Q: What is the target?

A: It is the outer-membrane lipoprotein LolB from Comamonas, possibly just one domain of it. The site is a stretch of beta sheet and its neighbouring loops, with both arginines and hydrophobic side chains.

Q: The target sequence is: MHTSTLSFLLHRRACWLGLAAALALSACSTPPRPQDTARTSWSGRMGLQVHDPMAQEQSFSASFQLQGSAEQGQLDVFNPFGSQIARLQWTPEHAVLQQGSQMRHSDSLQELLRLSLGTELPVQALFSWLQGQPMTAEGWQVDLSRHAQGRITAQRISPPPQATLRVVLQPLQ

The starting design, a 73-residue minibinder, is: QDFFGPFDNPTPFEREFNRMDRLKREMDRIEAEMERLGGSEADLSPALRRRYREILREFAEYDRKLAAHFRLN

A model of the two together, with the target as the first chain:
Amino acid sequence: MHTSTLSFLLHRRACWLGLAAALALSACSTPPRPQDTARTSWSGRMGLQVHDPMAQEQSFSASFQLQGSAEQGQLDVFNPFGSQIARLQWTPEHAVLQQGSQMRHSDSLQELLRLSLGTELPVQALFSWLQGQPMTAEGWQVDLSRHAQGRITAQRISPPPQATLRVVLQPLQ
Amino acid sequence: QDFFGPFDNPTPFEREFNRMDRLKREMDRIEAEMERLGGSEADLSPALRRRYREILREFAEYDRKLAAHFRLN
Repeated sequence: MHTSTLSFLLHRRACWLGLAAALALSACSTPPRPQDTARTSWSGRMGLQVHDPMAQEQSFSASFQLQGSAEQGQLDVFNPFGSQIARLQWTPEHAVLQQGSQMRHSDSLQELLRLSLGTELPVQALFSWLQGQPMTAEGWQVDLSRHAQGRITAQRISPPPQATLRVVLQPLQ
Repeated sequence: QDFFGPFDNPTPFEREFNRMDRLKREMDRIEAEMERLGGSEADLSPALRRRYREILREFAEYDRKLAAHFRLN
């Protein structure tokens, strides 16, 4: 009656490698598709600060993978250990925020962002900025001067609450 | 330095992210040693086992803080 410790070891190792493999398995159900004109996939670190003078300041930092476009895409958010803590998915008509077994649906991506993160993010402009291209977003200022070094900083100046988004991109392969 | 490098002038949350990233690398080393010794936490020396559990606690606390910022009802 000796279960092999090697067999149990492989299952234990698979749990930690499984965090990375689970992310890959989750992504493998929808492998990256070639896009015909523009880069559709980014990964890196993000930091978001929301400065609400009438409430407690909110901020976080995380790793991310972003796929798709402003109209249809997916953002996966990870802790530094590789575990997925949230997934945001959207189409032109529908958005879903998933954290663990909990889900929140909305017909508006911007409403879901405001409710979940405390600020609406200018998603169309964000995809342009990630490509190193300026795009005007009402109430936002962006600094693309360090984009060649993989760094983007964007600030919502108006309306309140003010917010700062910082991105450090992972270099290609 | 997993990307283009850490954030310039990091905020306290970004510094904590960097600390967790260093702990992840230490955890990877402990898990490699665990594999060499037989693949069980019980195979680690008492000091390494204590450190392994300490790092897991740090990860859990960080996860709790990060999840709170996502405001999922």

How do they fit together?

A: The binder lays two helices across the site, with a loop at each end of its chain also making contact. All structures and binding outcomes here come from computation rather than measurement. Each candidate mutates the current lead, initially the starting design, and is compared with it.

Q: What happens with E14L and D21R together?

A: The candidate is predicted to bind worse and is set aside. In the binder's first helix, Glu14 forms a salt bridge with target Arg166, and Asp21 forms one with target Arg45. Leucine removes one negative charge and arginine reverses the other, and the model cannot place the binder reliably. Lost charge pairing is a plausible cause, though the mutations' shares are unknown.

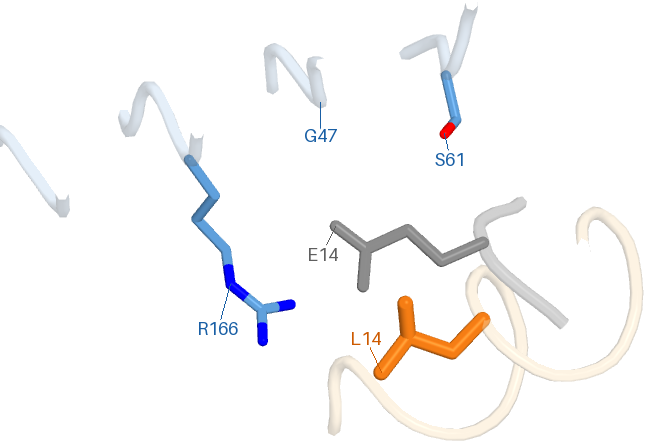
E14L is overlaid on the earlier pose, with the old side chain gray, the new one orange, and target Gly47, Ser61 and Arg166 blue. Throughout, dashed lines are the polar contacts of just the one model drawn; the text counts only contacts that most of the models share.

Q: What does N73L do?

A: It is about level by the score and is not kept. Asn73, at the binder's C terminus, only grazes target Gln102 and Arg104, and leucine grazes just the arginine. Binder Leu72 picks up a contact with target Met103, without evident benefit.

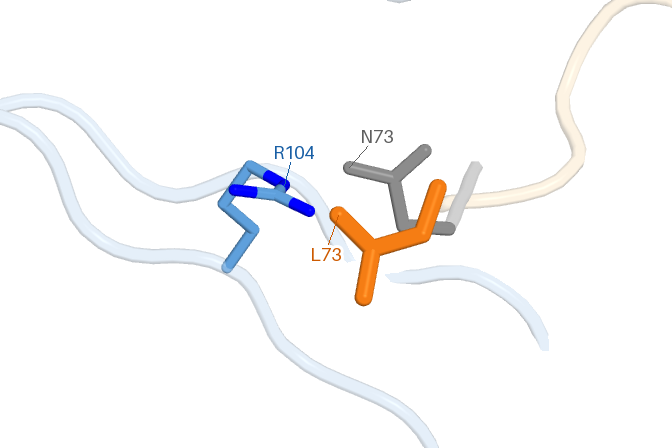
N73L is shown beside target Arg104.

Q: How about E14L with L56I?

A: This pair is less likely to bind, by the model, so the current lead stands. Binder Leu56, in the second helix, has no lasting target contact, while replacing Glu14 again removes the salt bridge to target Arg166. No dependable binding arrangement emerges. Both candidates carrying E14L suffer, which suggests the acid matters, although it is never changed alone.

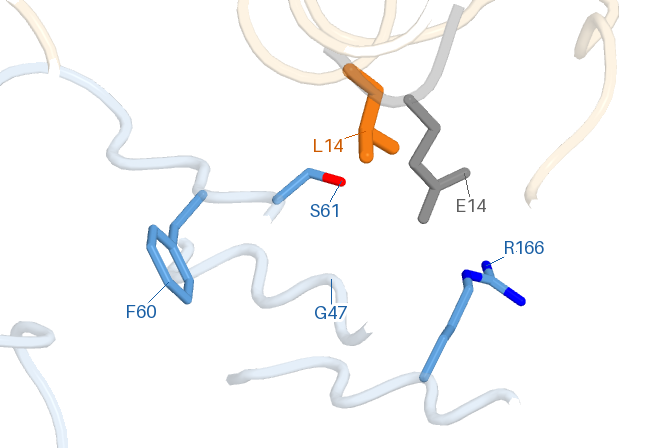
E14L appears with target Gly47, Phe60, Ser61 and Arg166.

Q: And D8E?

A: Predicted binding is essentially unchanged, and aspartate stays. In the binder's N-terminal loop, Asp8 forms salt bridges with target Arg146 and Arg151 and a backbone hydrogen bond to target Arg166. The longer glutamate keeps the charge and these links. Binder Asn9 gains a backbone hydrogen bond to target Arg166, while binder Phe4 loses one to target Arg151.

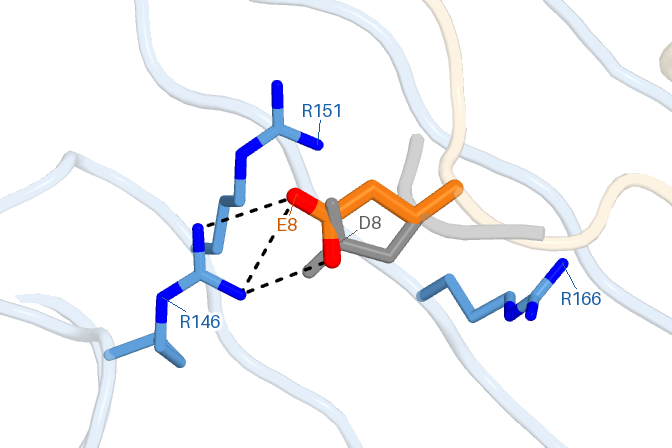
D8E is drawn among target Arg146, Arg151 and Arg166.

Q: What comes of F3V plus E31D?

A: The modelled interaction is about as strong as before, and neither mutation is adopted. Binder Phe3 rests against target Gly44, Arg45 and Gln170, whereas the smaller valine meets target Val168. Binder Phe4 also leaves target Gln149, Gly150 and Pro171, so the exact packing of this tip seems negotiable. In the first helix, E31D removes only a faint contact with target Arg13.

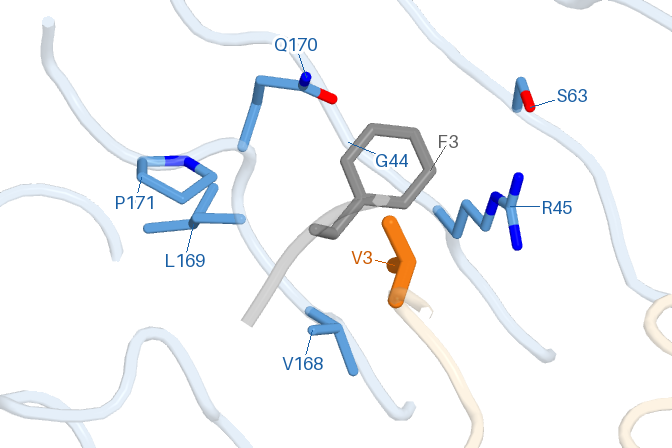
F3V is shown with target residues including Gly44, Arg45, Val168 and Gln170.

Q: What is the effect of G5P?

A: It is predicted to bind about equally well, so glycine remains. Binder Gly5 only brushes target Arg151 and Val168, while the proline ring settles against that valine. Binder Phe70 gains a backbone hydrogen bond to target Gln99, but binder Phe3 and Phe4 lose some packing. The gains and losses may cancel.

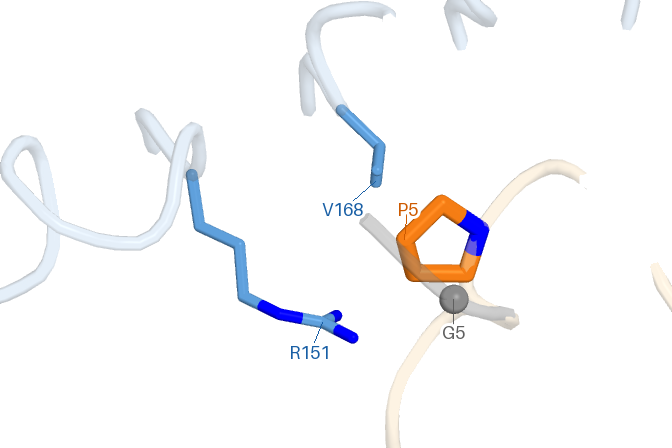
G5P is pictured next to target Arg151 and Val168.

Q: How do F13A and M27F fare?

A: The candidate is predicted to bind more tightly and becomes the current lead. Both positions lie in the binder's first helix. Phe13 contacts target Ser59, while the much smaller alanine meets both Ser59 and Phe60, and binder Glu14 gains contact with target Ser61. Removing the ring may let the helix sit closer to the strand. Neither methionine nor phenylalanine at binder position 27 holds a target contact here, but the credit cannot be assigned to either mutation alone.

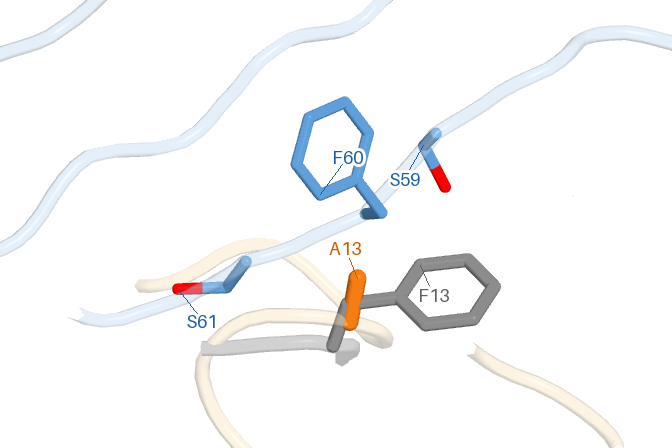
F13A is shown against target Ser59, Phe60 and Ser61.

Q: What about L72V?

A: It is superior by the score and joins the current lead. In the binder's C-terminal loop, Leu72 now lies against target Leu97, Gln102, Met103 and Arg104. Valine keeps those partners and adds a backbone hydrogen bond to the arginine, although binder Glu14 loses its contact with target Ser61. A shorter hydrophobic side chain may fit this patch more comfortably.

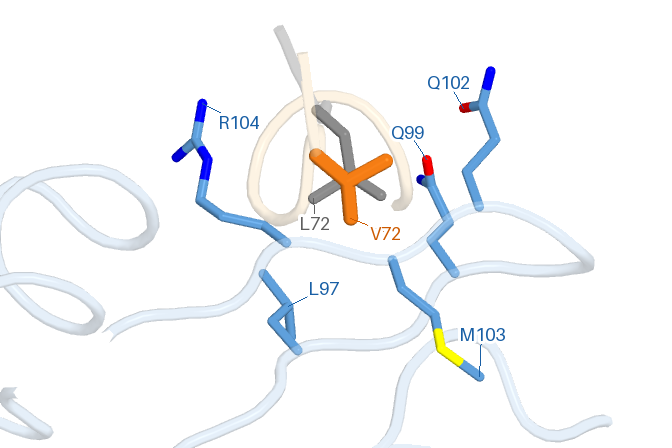
L72V appears with target Leu97, Gln99, Gln102, Met103 and Arg104.

Q: What follows from N18R with D63L?

A: The modelled interaction gets weaker, and both are dropped. Binder Asn18 hydrogen-bonds to target Arg45, which the like-charged arginine hardly reaches. On the binder's second helix, Asp63 hydrogen-bonds to target Asn79 and touches target Phe81, and leucine keeps only the latter contact. Packing grows around binder Glu14 and Phe17 but shrinks around Leu66 and Phe70. Either lost hydrogen bond could contribute.

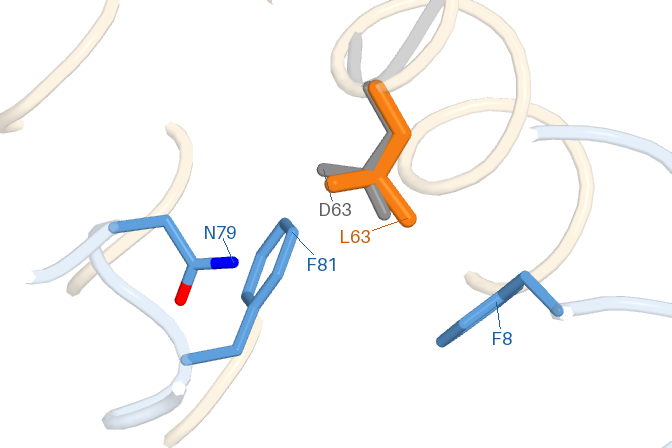
D63L is shown with target Phe8, Asn79 and Phe81, the old binder overlaid on the new pose.

Q: And P6D?

A: It is predicted to bind more weakly, so proline stays. Binder Pro6 makes a backbone hydrogen bond to target Arg151, which aspartate trades for a salt bridge. Despite some new contacts elsewhere, binder Phe3, Phe4 and Phe7 lose target Pro171, Leu169 and Arg45, respectively. Proline's rigidity may shape this loop in a way that is worth more than an extra charge pair.

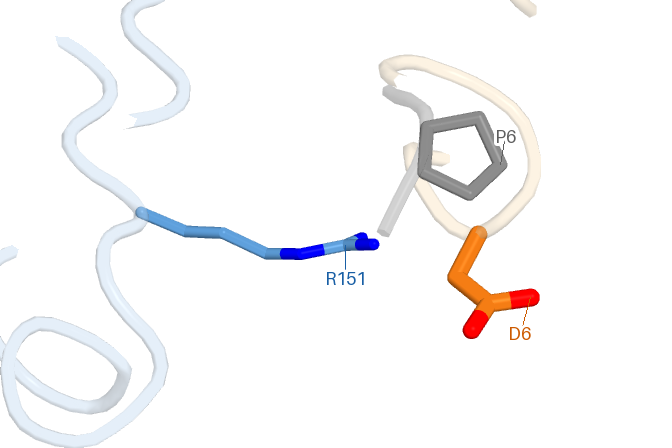
P6D is drawn beside target Arg151, with the old binder placed on the new pose.

Q: What does F59A do?

A: The modelled interaction gets stronger, making this the current lead. Binder Phe59, in the second helix, touches target Phe81, and so does alanine. Binder Phe27 and Ile55 now reach that target ring too, while binder Tyr62 shifts from it to target Asn79. The smaller side chain seems to open a recess for the ring between the helices, giving the earlier M27F mutation a contact.

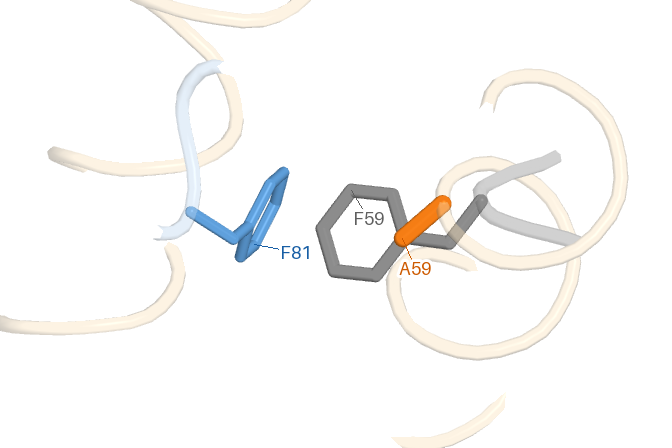
F59A is pictured with target Phe81.

Q: How does D8E behave in this background?

A: It again comes out about even by the score and is not retained. Glutamate keeps the salt bridge to target Arg146 and the backbone hydrogen bond to target Arg166, but lies against target Arg151 without aspartate's salt bridge. Either acid appears acceptable.

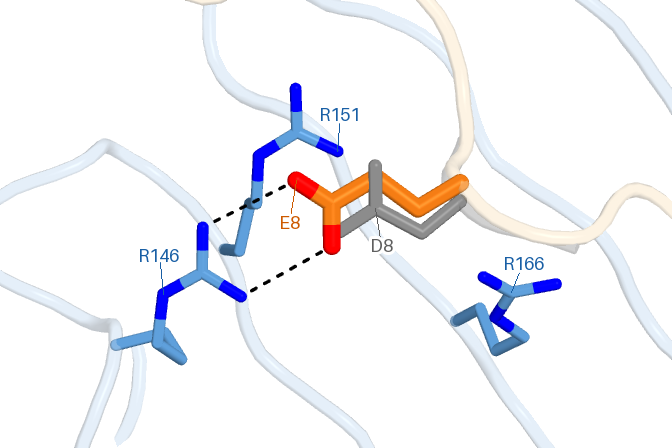
D8E is shown with target Arg146, Arg151 and Arg166.

Q: What happens with F70R?

A: The candidate is predicted to bind far worse and is rejected. Just past the binder's second helix, Phe70 sits in a hydrophobic pocket formed by target Phe60, Val77, Ala86, Leu97 and Leu117. Arginine gives these up and contacts only target Ile85, while binder Thr11, Asp63 and Leu66 also lose some packing. A charged group is costly to bury, which probably explains why it cannot replace the ring.

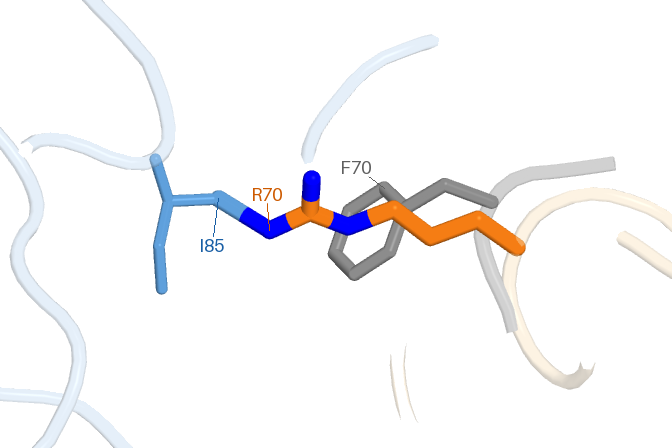
F70R appears beside target Ile85, with the old binder superposed on the new pose.

Q: How about V72E?

A: It is far less likely to bind, by the model, so valine stays. Binder Val72 nestles against target Leu97, Gln102, Met103 and Arg104, whereas glutamate only skims target Arg104, Leu115 and Ser116. Neighbouring binder Arg71 loses its hydrogen bonds and packing with target Ser116. Despite the nearby target arginine, this position seems to need a nonpolar side chain to hold the tail down.

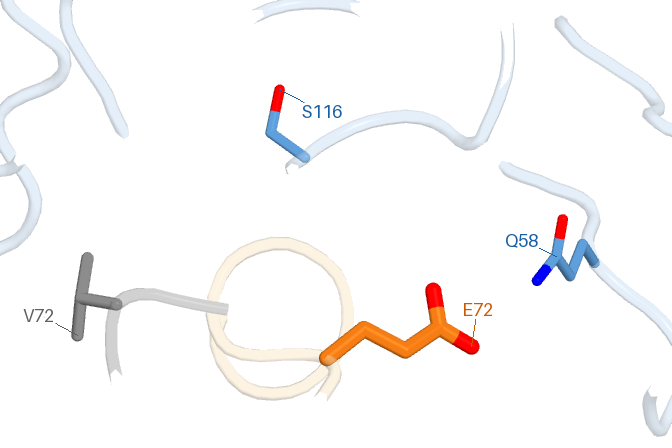
V72E is shown with target Gln58 and Ser116, the old binder laid over the new pose.

Q: What do A13Q and L66V do together?

A: They are far inferior by the score, and the current lead is unchanged. Glutamine at binder position 13 keeps alanine's contacts with target Ser59 and Phe60. Binder Leu66, in the second helix, spans target Phe60, Ala62, Asn79 and Ile85, but valine reaches only Phe60 and Ile85. Binder Arg71 also loses a backbone hydrogen bond to target Arg104. Valine is shorter and less suited to helices, and glutamine may crowd the strand, so either could be responsible.

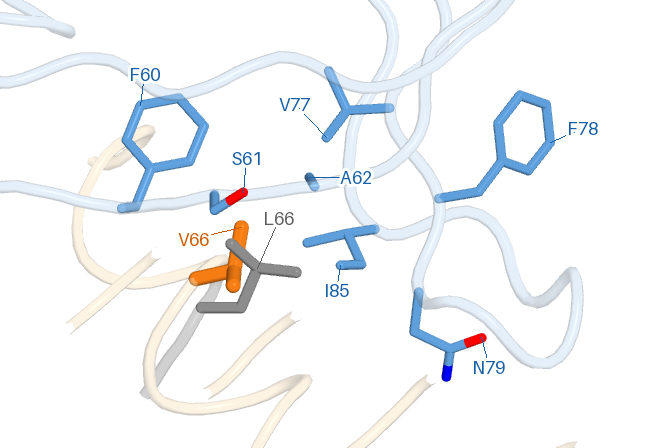
L66V is drawn with target residues including Phe60, Ala62, Asn79 and Ile85.

Q: And D8Y with A13N?

A: This candidate is predicted to bind much more weakly and is not kept. Tyrosine at binder position 8 lies against target Arg151, Arg166 and Val168 and keeps the backbone hydrogen bond, but forfeits the salt bridges to target Arg146 and Arg151. Binder Phe4 and Pro6 lose contacts too. Binder Asn13 retains alanine's packing and adds hydrogen bonds to target Ser61 and the Phe60 backbone. The lost charge may outweigh those bonds, though asparagine could carry its own cost.

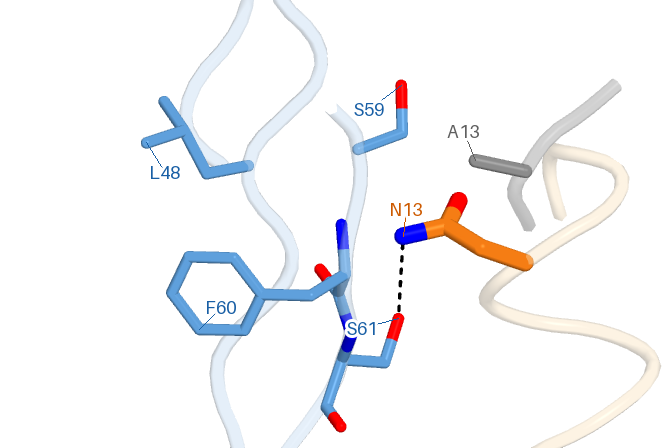
A13N is shown alongside target Leu48, Ser59, Phe60 and Ser61.

Q: Which design is best overall?

A: The one carrying F13A, M27F, F59A and L72V, which is predicted to bind far better than the start, with a confidently modelled interface. Its sequence is: QDFFGPFDNPTPAEREFNRMDRLKREFDRIEAEMERLGGSEADLSPALRRRYREILREAAEYDRKLAAHFRVN

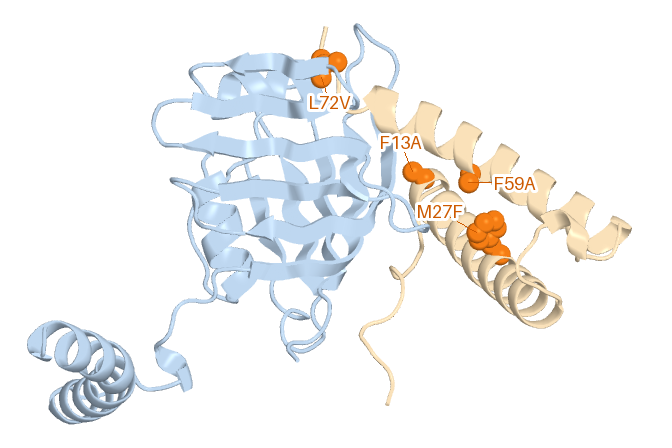
The whole final complex shows the target in pale blue and the binder in pale orange, with side chains that differ from the start as orange spheres.

Q: What does this target want from a binder?

A: The predictions favor acids facing the target's arginines: either acid at binder position 8 for target Arg146 and Arg151, binder Glu14 for target Arg166, and binder Asp21 for target Arg45. Those charges are only removed in paired mutations, so their individual worth is inferred. The evidence is more direct for binder Phe70 in the hydrophobic pocket, a compact nonpolar Val72 beside it, and Pro6 in the N-terminal loop.

They also favor room for target Phe81, with a small binder Ala59 flanked by Phe27 and Ile55. Paired mutations suggest keeping binder position 13 small, Leu66 for its reach, and Asn18 and Asp63 for hydrogen bonding. Binder Phe7, Phe17, Tyr62 and His69 also line the interface but are never varied. What the predictions disfavor is charge at binder positions 70 and 72, removing the acids that meet the arginines, and adding polar bonds at the expense of existing packing.